The target is an HTH LytTR-type domain-containing protein from Runella sp.

Target sequence: MIALTQPNLPAFTQLSLLGGHVRIDFCDIVFIEGQGNYTKFHTREGQRILTSKSLSFYRETLPAEFLRVHKSYFVNSLFIKALDKEVVLLTNEVSIPVSRRRRREIKLQTSLQKI

Starting minibinder sequence: QSIREEIEELIFQFAYEYIKENGLPYEMLTPESVEALVKIALDGNLTREEIKELVRKYLAELQ

Computed backbone of the complex, before any changes:
């Protein structure tokens, strides 16, 4: 690969929201929360951005670093501080619930990403 | 895409444009606010420009 990115293409490291009016780097998104028919993005800087699409809409768009830890949450594995019995603790001190069925998958995925 | 979804997208667009222009917190736009604005826009058959003014007035009054 001549370059790891192609700057003349739409940013592959960004999430484009609201028809392109809002762009957020994936690395700035800490976790994502379902809010009925809408989705709320929680950024590293503490912003909470609501979008018109449901959480399931983003499943196909998000990079693999985003783990579906609960029916209502995606978590950016870059911000995982600890995995406890029923919660994932994030670096911003937020605790996100983890379903029992997803705990094993999360453990495996975080182990593969610790390099 | 349904007419409701088109109205939702306009409401989100105009709300965040206003929020950014005025340096306001993104948290001002809540699911409850969106649902209320959608209902008004649908019930009144509001045009794009009427929706823009509706959103502006709504957010200005939350100040």
């Amino acid at each position: 690969m001549i370059a790891l990115t192609q700057p003349n293409l739409p940013a592959f490291t960004q999430l484009s929201l609201l028809g392109g009016h809002v762009r957020i780097d994936f690395c700035d998104i800490v976790f994502i929360e379902g809010q009925g028919n809408y989705t709320k993005f929680h950024t590293r800087e503490g912003q909470r951005i609501l979008t018109s699409k449901s959480l399931s809409f983003y499943r196909e768009t998000l990079p693999a670093e985003f783990l579906r830890v609960h029916k209502s949450y995606f978590v950016n594995s870059l911000f995982i501080k600890a995995l406890d019995k029923e919660v994932v603790l994030l670096t911003n001190e937020v605790s996100i619930p983890v379903s029992r069925r997803r705990r094993r998958e999360i453990k495996l995925q975080t182990s593969l990403q610790k390099i | 895409q349904s007419i409701r979804e088109e109205i939702e997208e306009l409401i989100f667009q105009f709300a965040y444009e206003y929020i950014k222009e005025n340096g306001l917190p993104y948290e001002m736009l809540t699911p409850e606010s969106v649902e209320a604005l959608v209902k008004i826009a649908l019930d009144g058959n509001l045009t794009r420009e009427e929706i823009k003014e509706l959103v502006r007035k709504y957010l200005a009054e939350l100040q």

Binding was never measured here; every structure and outcome below is a computed prediction.

## Variant 1: K20I+K57R

The predicted effect of K20I+K57R is positive, and this variant becomes the working design. In the binder's first helix, Lys20 only grazes target His21, whereas the branched, nonpolar Ile20 rests against it. Binder Gln13 loses His21, and binder Pro31 gains target Gln35. Position 57, in the third helix, has no lasting target contact before or after, so Ile20 is the likelier contributor, though the pair does not isolate it.

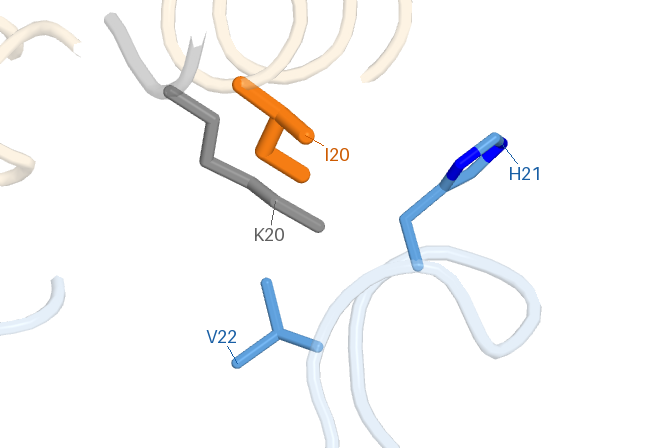
K20I beside target His21 and Val22, with the old side chain gray, the new one orange and target residues blue. Dashes in these pictures mark polar contacts in a single prediction; the discussion ignores those that don't recur across predictions.

## Variant 2: E9H+T30V

E9H+T30V is inferior by the score and is dropped. Glu9, in the binder's first helix, forms a hydrogen bond with target Ser52 and a salt bridge with target Lys53. Histidine has no negative charge and keeps neither, which probably explains the decline. Binder loop position 30 only brushes target Leu50 with either residue.

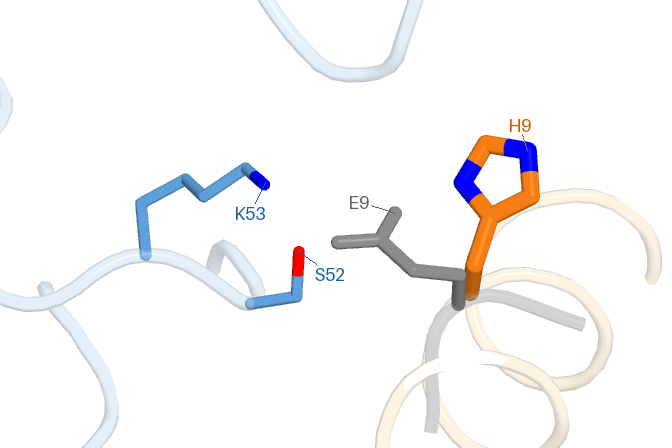
E9H with target Ser52 and Lys53.

## Variant 3: F12Y+E27K

With F12Y+E27K, the modelled interface deteriorates sharply. In the working design, Phe12 of the first helix nestles among target Leu18, Tyr38, Leu50, Thr51 and Ser52, while the binder's loop residue Glu27 hydrogen-bonds to the backbone of target Arg48. The variant cannot be placed reliably, so its contacts are unknown. A buried hydroxyl or a positive charge beside arginine could each be costly.

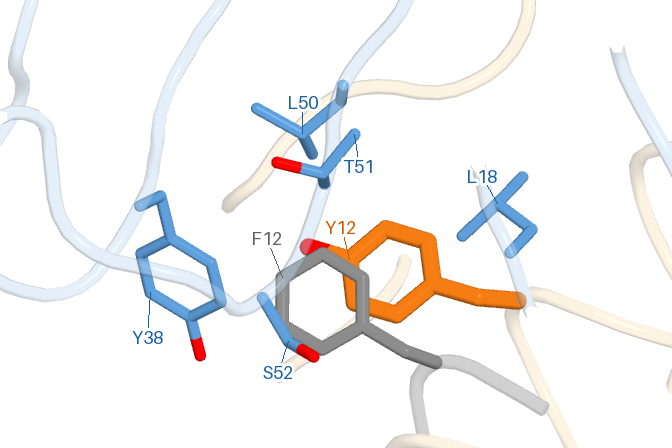
F12Y among target Leu18, Tyr38, Leu50, Thr51 and Ser52.

## Variant 4: F12S+E35L

F12S+E35L has a strongly negative predicted effect, and no dependable binding arrangement emerges. Serine is probably too small and polar to replace the ring of binder Phe12. In the second helix, leucine cannot supply the hydrogen bond from binder Glu35 to target Tyr38.

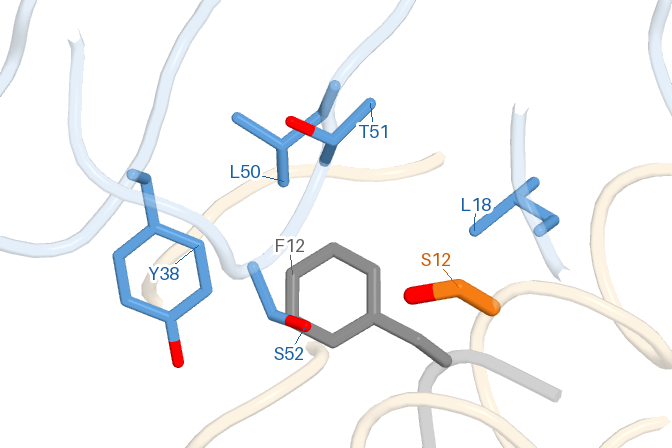
F12S with target Leu18, Tyr38 and Leu50 to Ser52.

## Variant 5: F12L+Y16F

By the score, F12L+Y16F is far inferior. Binder Leu12 keeps most of the ring's neighbours but loses target Tyr38. One helical turn along, binder Phe16 lies against target Leu18, Ile49 and Leu50, without the hydrogen bond that tyrosine makes to the Leu50 backbone. Binder Glu27 also loses its backbone bond. Even conservative edits can remove specific interactions that nonpolar contact apparently does not replace.

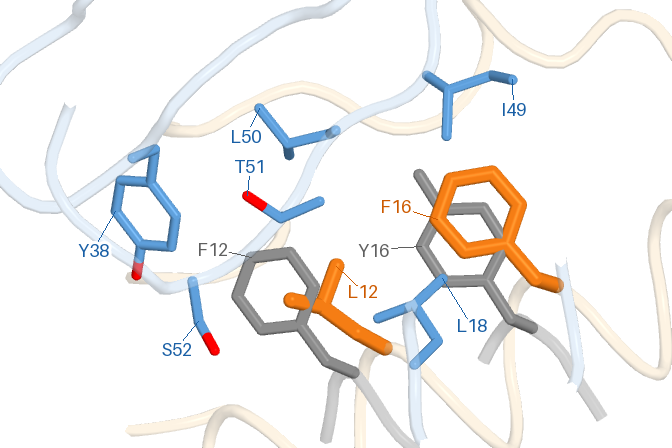
F12L+Y16F with target Leu18, Tyr38 and Ile49 to Ser52.

## Variant 6: E8Y+E27Y

The modelled interface deteriorates greatly under E8Y+E27Y. Binder Tyr8, in the first helix, touches target Tyr38 and Ser52, and binder Tyr27 touches target Arg48. However, the glutamates' hydrogen bonds to Tyr38 and the Arg48 backbone vanish, as do the contacts gained in variant 1. Bulk seems a poor trade for these polar links.

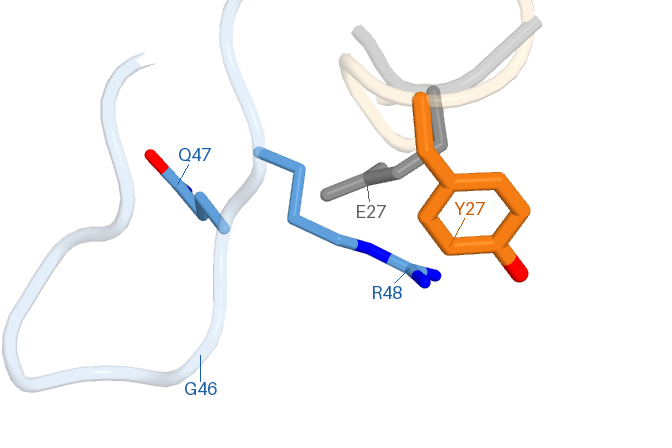
E27Y beside target Gly46, Gln47 and Arg48.

## Variant 7: T30W+V34I

The predicted effect of T30W+V34I is negative. Despite its size, binder Trp30 still only skims target Leu50, and Ile34 in the binder's second helix meets target Tyr38 as valine does. Binder Tyr16 even gains target Ile49, so the contacts do not explain the result.

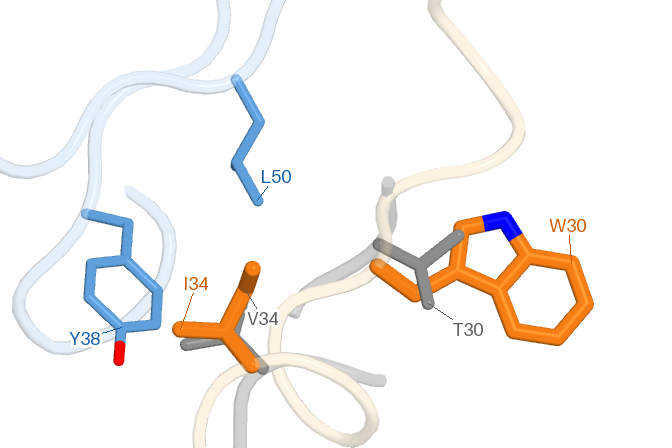
T30W+V34I with target Tyr38 and Leu50.

## Variant 8: E8F+Y26F

E8F+Y26F proves much inferior by the score, with no trustworthy placement on the target. In the working design, Glu8 hydrogen-bonds to target Tyr38, and the binder's loop residue Tyr26 lies against target Val22, Gln47 and Ile49. Both edits remove polar groups, and either loss could matter.

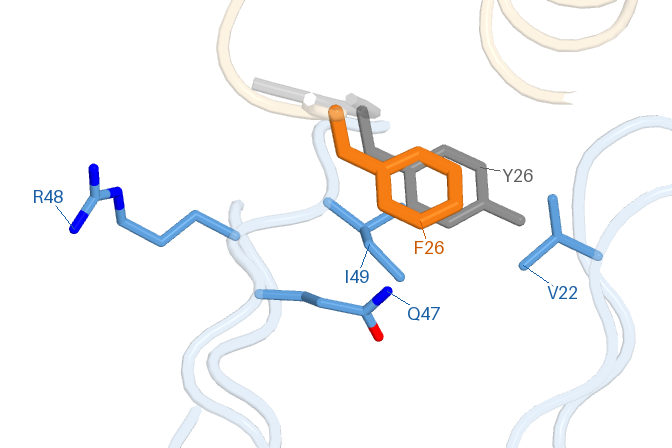
Y26F with target Val22, Gln47, Arg48 and Ile49.

## Variant 9: E8K+Q13Y

With E8K+Q13Y, the modelled interface improves, and both edits join the working design. Binder Lys8 stays against target Tyr38 but hydrogen-bonds to the backbone of target Ser52 instead. Also in the first helix, Tyr13 reaches target Leu18, where glutamine had no stable partner.

The neighbours rearrange: binder Phe12 and Tyr16 release Leu18, binder Tyr16 and Tyr26 gain target Leu17, and binder Ile20 exchanges target His21 for Val22. The benefit may come from the new bond, the redistributed packing or both.

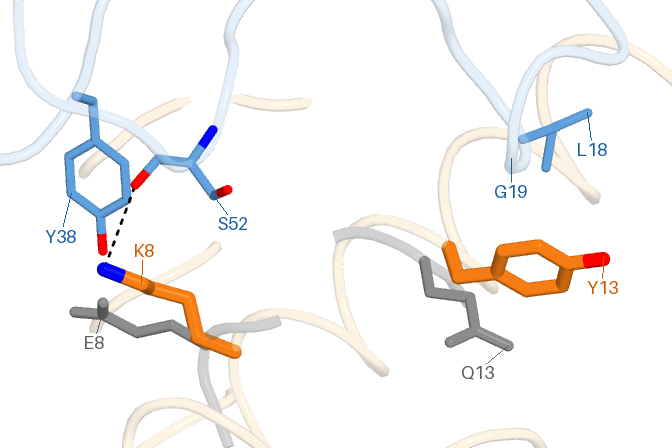
E8K+Q13Y with target Leu18, Gly19, Tyr38 and Ser52.

## Variant 10: F12H+E27W

For F12H+E27W, the predicted effect is strongly negative, and the complex is too uncertain to read contacts from. Histidine is smaller and more polar than binder Phe12, so aromatic character alone may not suffice. Tryptophan lacks the carboxylate of binder Glu27, a good acceptor for a backbone hydrogen bond.

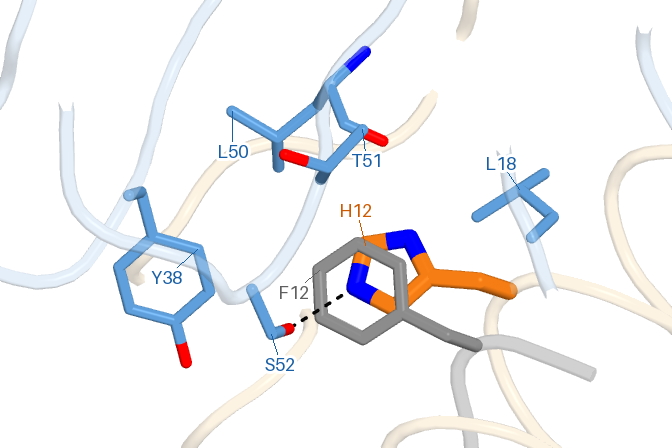
F12H among target Leu18, Tyr38 and Leu50 to Ser52.

## Variant 11: E9V+I20L

E9V+I20L is inferior to the working design by the score. Binder Leu20 touches target Leu18 and Val22 just as isoleucine does, but binder Val9 gives up the bonds to target Ser52 and Lys53. This echoes variant 2 and suggests that losing the acid is the main cost.

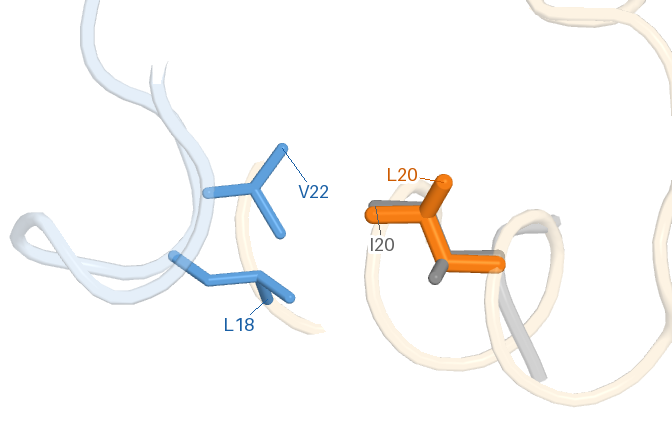
I20L beside target Leu18 and Val22.

## Variant 12: K8R+F12M

K8R+F12M makes the modelled interface deteriorate severely. Binder Arg8 hydrogen-bonds to target Tyr38 in place of the Ser52 backbone. Flexible Met12 picks up target Leu18 but loses Ser52 and, like leucine earlier, Tyr38. Binder Glu9 also loses its bond to Ser52, and binder Tyr13 and Tyr16 change partners, suggesting a disturbance along the first helix.

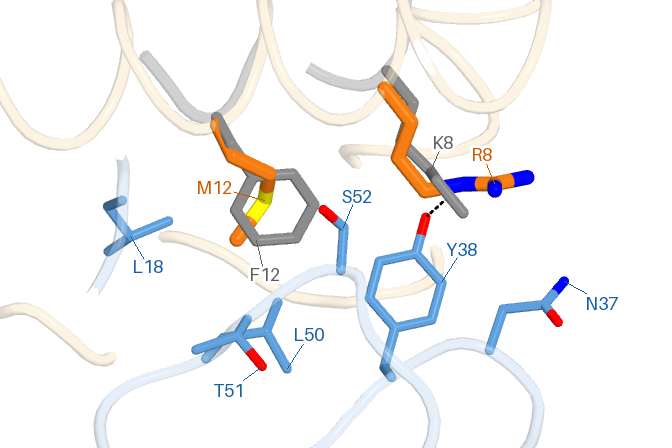
K8R+F12M with target Leu18, Asn37, Tyr38 and Leu50 to Ser52.

## Variant 13: E27S+V34D

E27S+V34D comes out far inferior by the score. The short binder Ser27 hardly reaches target Arg48, and the backbone bond is gone. Binder Asp34 adds a hydrogen bond to target Tyr38, but partly burying a charge may cost more than that bond returns. Binder Glu9 again loses its bond to target Ser52.

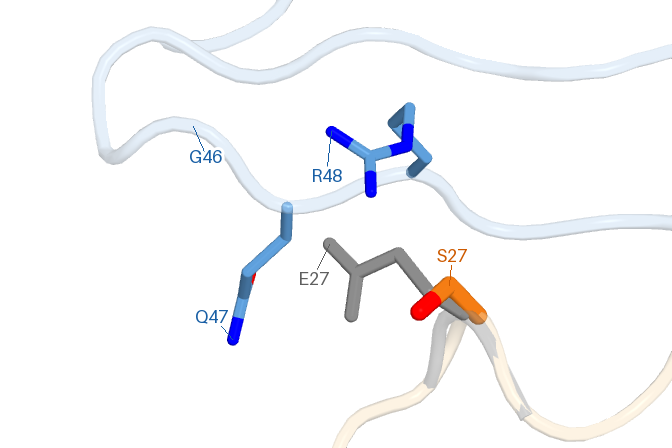
E27S with target Gly46, Gln47 and Arg48.

## Variant 14: K8E+E35L

K8E+E35L, which restores the original residue at position 8, has a negative predicted effect. Binder Glu8 bonds to target Tyr38 again, at the expense of the link to the target's Ser52 backbone. Binder Leu35 touches Tyr38 without hydrogen-bonding to it. Either lost bond could be responsible.

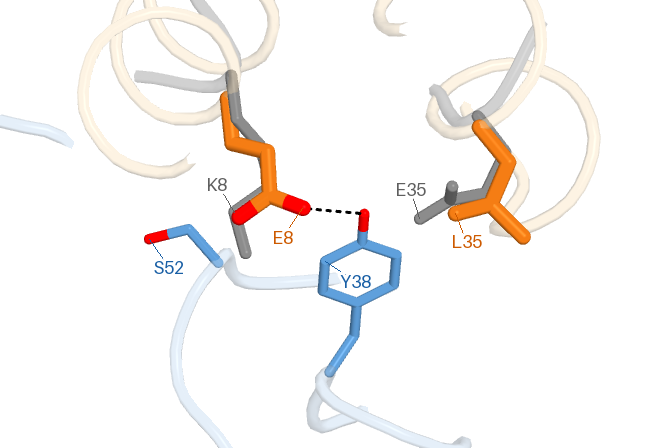
K8E+E35L beside target Tyr38 and Ser52.

## Variant 15: E5R+E27Q

The modelled interface deteriorates with E5R+E27Q. Position 5, in the binder's first helix, has no persistent target contact either way. Binder Gln27 still touches target Arg48 but loses the backbone bond and the contact with target Gln47. Glutamine nearly matches glutamate in shape, so the carboxylate itself seems to matter, although a longer-range charge effect from E5R remains possible.

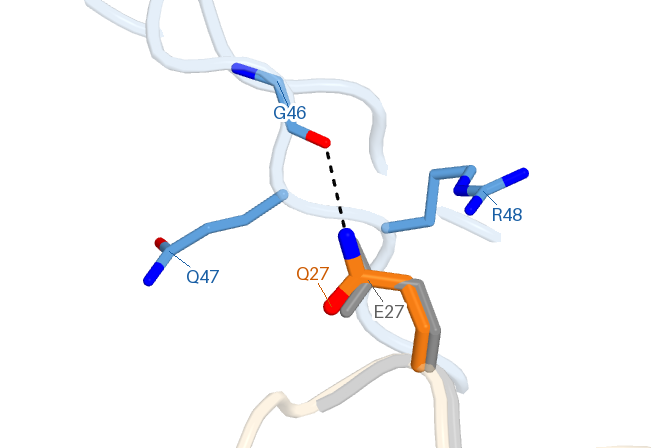
E27Q near target Gly46, Gln47 and Arg48.

## Variant 16: Y16E+E17R

By the score, Y16E+E17R is inferior, and the working design stays. Binder Glu16 touches target Leu17 and Leu18 and hydrogen-bonds to the backbone of Leu18 instead of Leu50. Its helical neighbour Arg17 rests on Leu18, which the old glutamate only grazed. These gains apparently do not make up for the tyrosine's ring and its bond to the target strand.

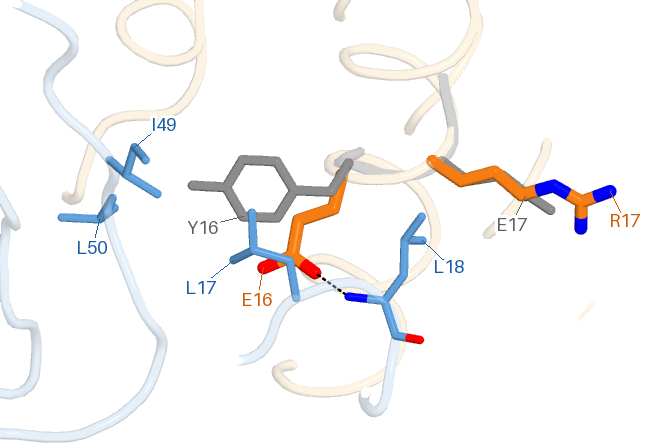
Y16E+E17R with target Leu17, Leu18, Ile49 and Leu50.

## What the predictions favor

The best design is variant 9, carrying E8K+Q13Y+K20I+K57R. It is far superior to the start by the score, and its interface is predicted with confidence.

Final sequence: QSIREEIKELIFYFAYEYIIENGLPYEMLTPESVEALVKIALDGNLTREEIKELVRRYLAELQ

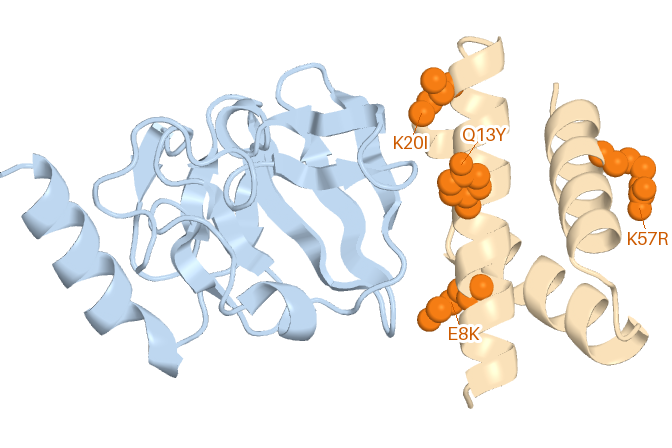
The final complex, with the target pale blue, the binder pale orange and side chains that differ from the start as orange spheres.

Because the edits come in pairs, preferences at single positions are inferences. The predictions favor phenylalanine at binder position 12, set against target Tyr38 and Leu50 to Ser52. Further along, they favor aromatic or nonpolar side chains: binder Tyr13, Ile20 and Tyr26 together cover target Leu17, Leu18, Val22 and Ile49. The binder's compact Pro31 and Val34 sit against target Tyr38.

Around this packing, the models prefer specific polar partners. Binder Lys8, Tyr16 and Glu27 hydrogen-bond to the target backbone at Ser52, Leu50 and Arg48, respectively. Binder Glu9 pairs with target Ser52 and Lys53, and binder Glu35 with target Tyr38. The predictions argue against replacing binder Phe12, removing the acids at positions 9 and 27, or giving up a backbone hydrogen bond for extra bulk.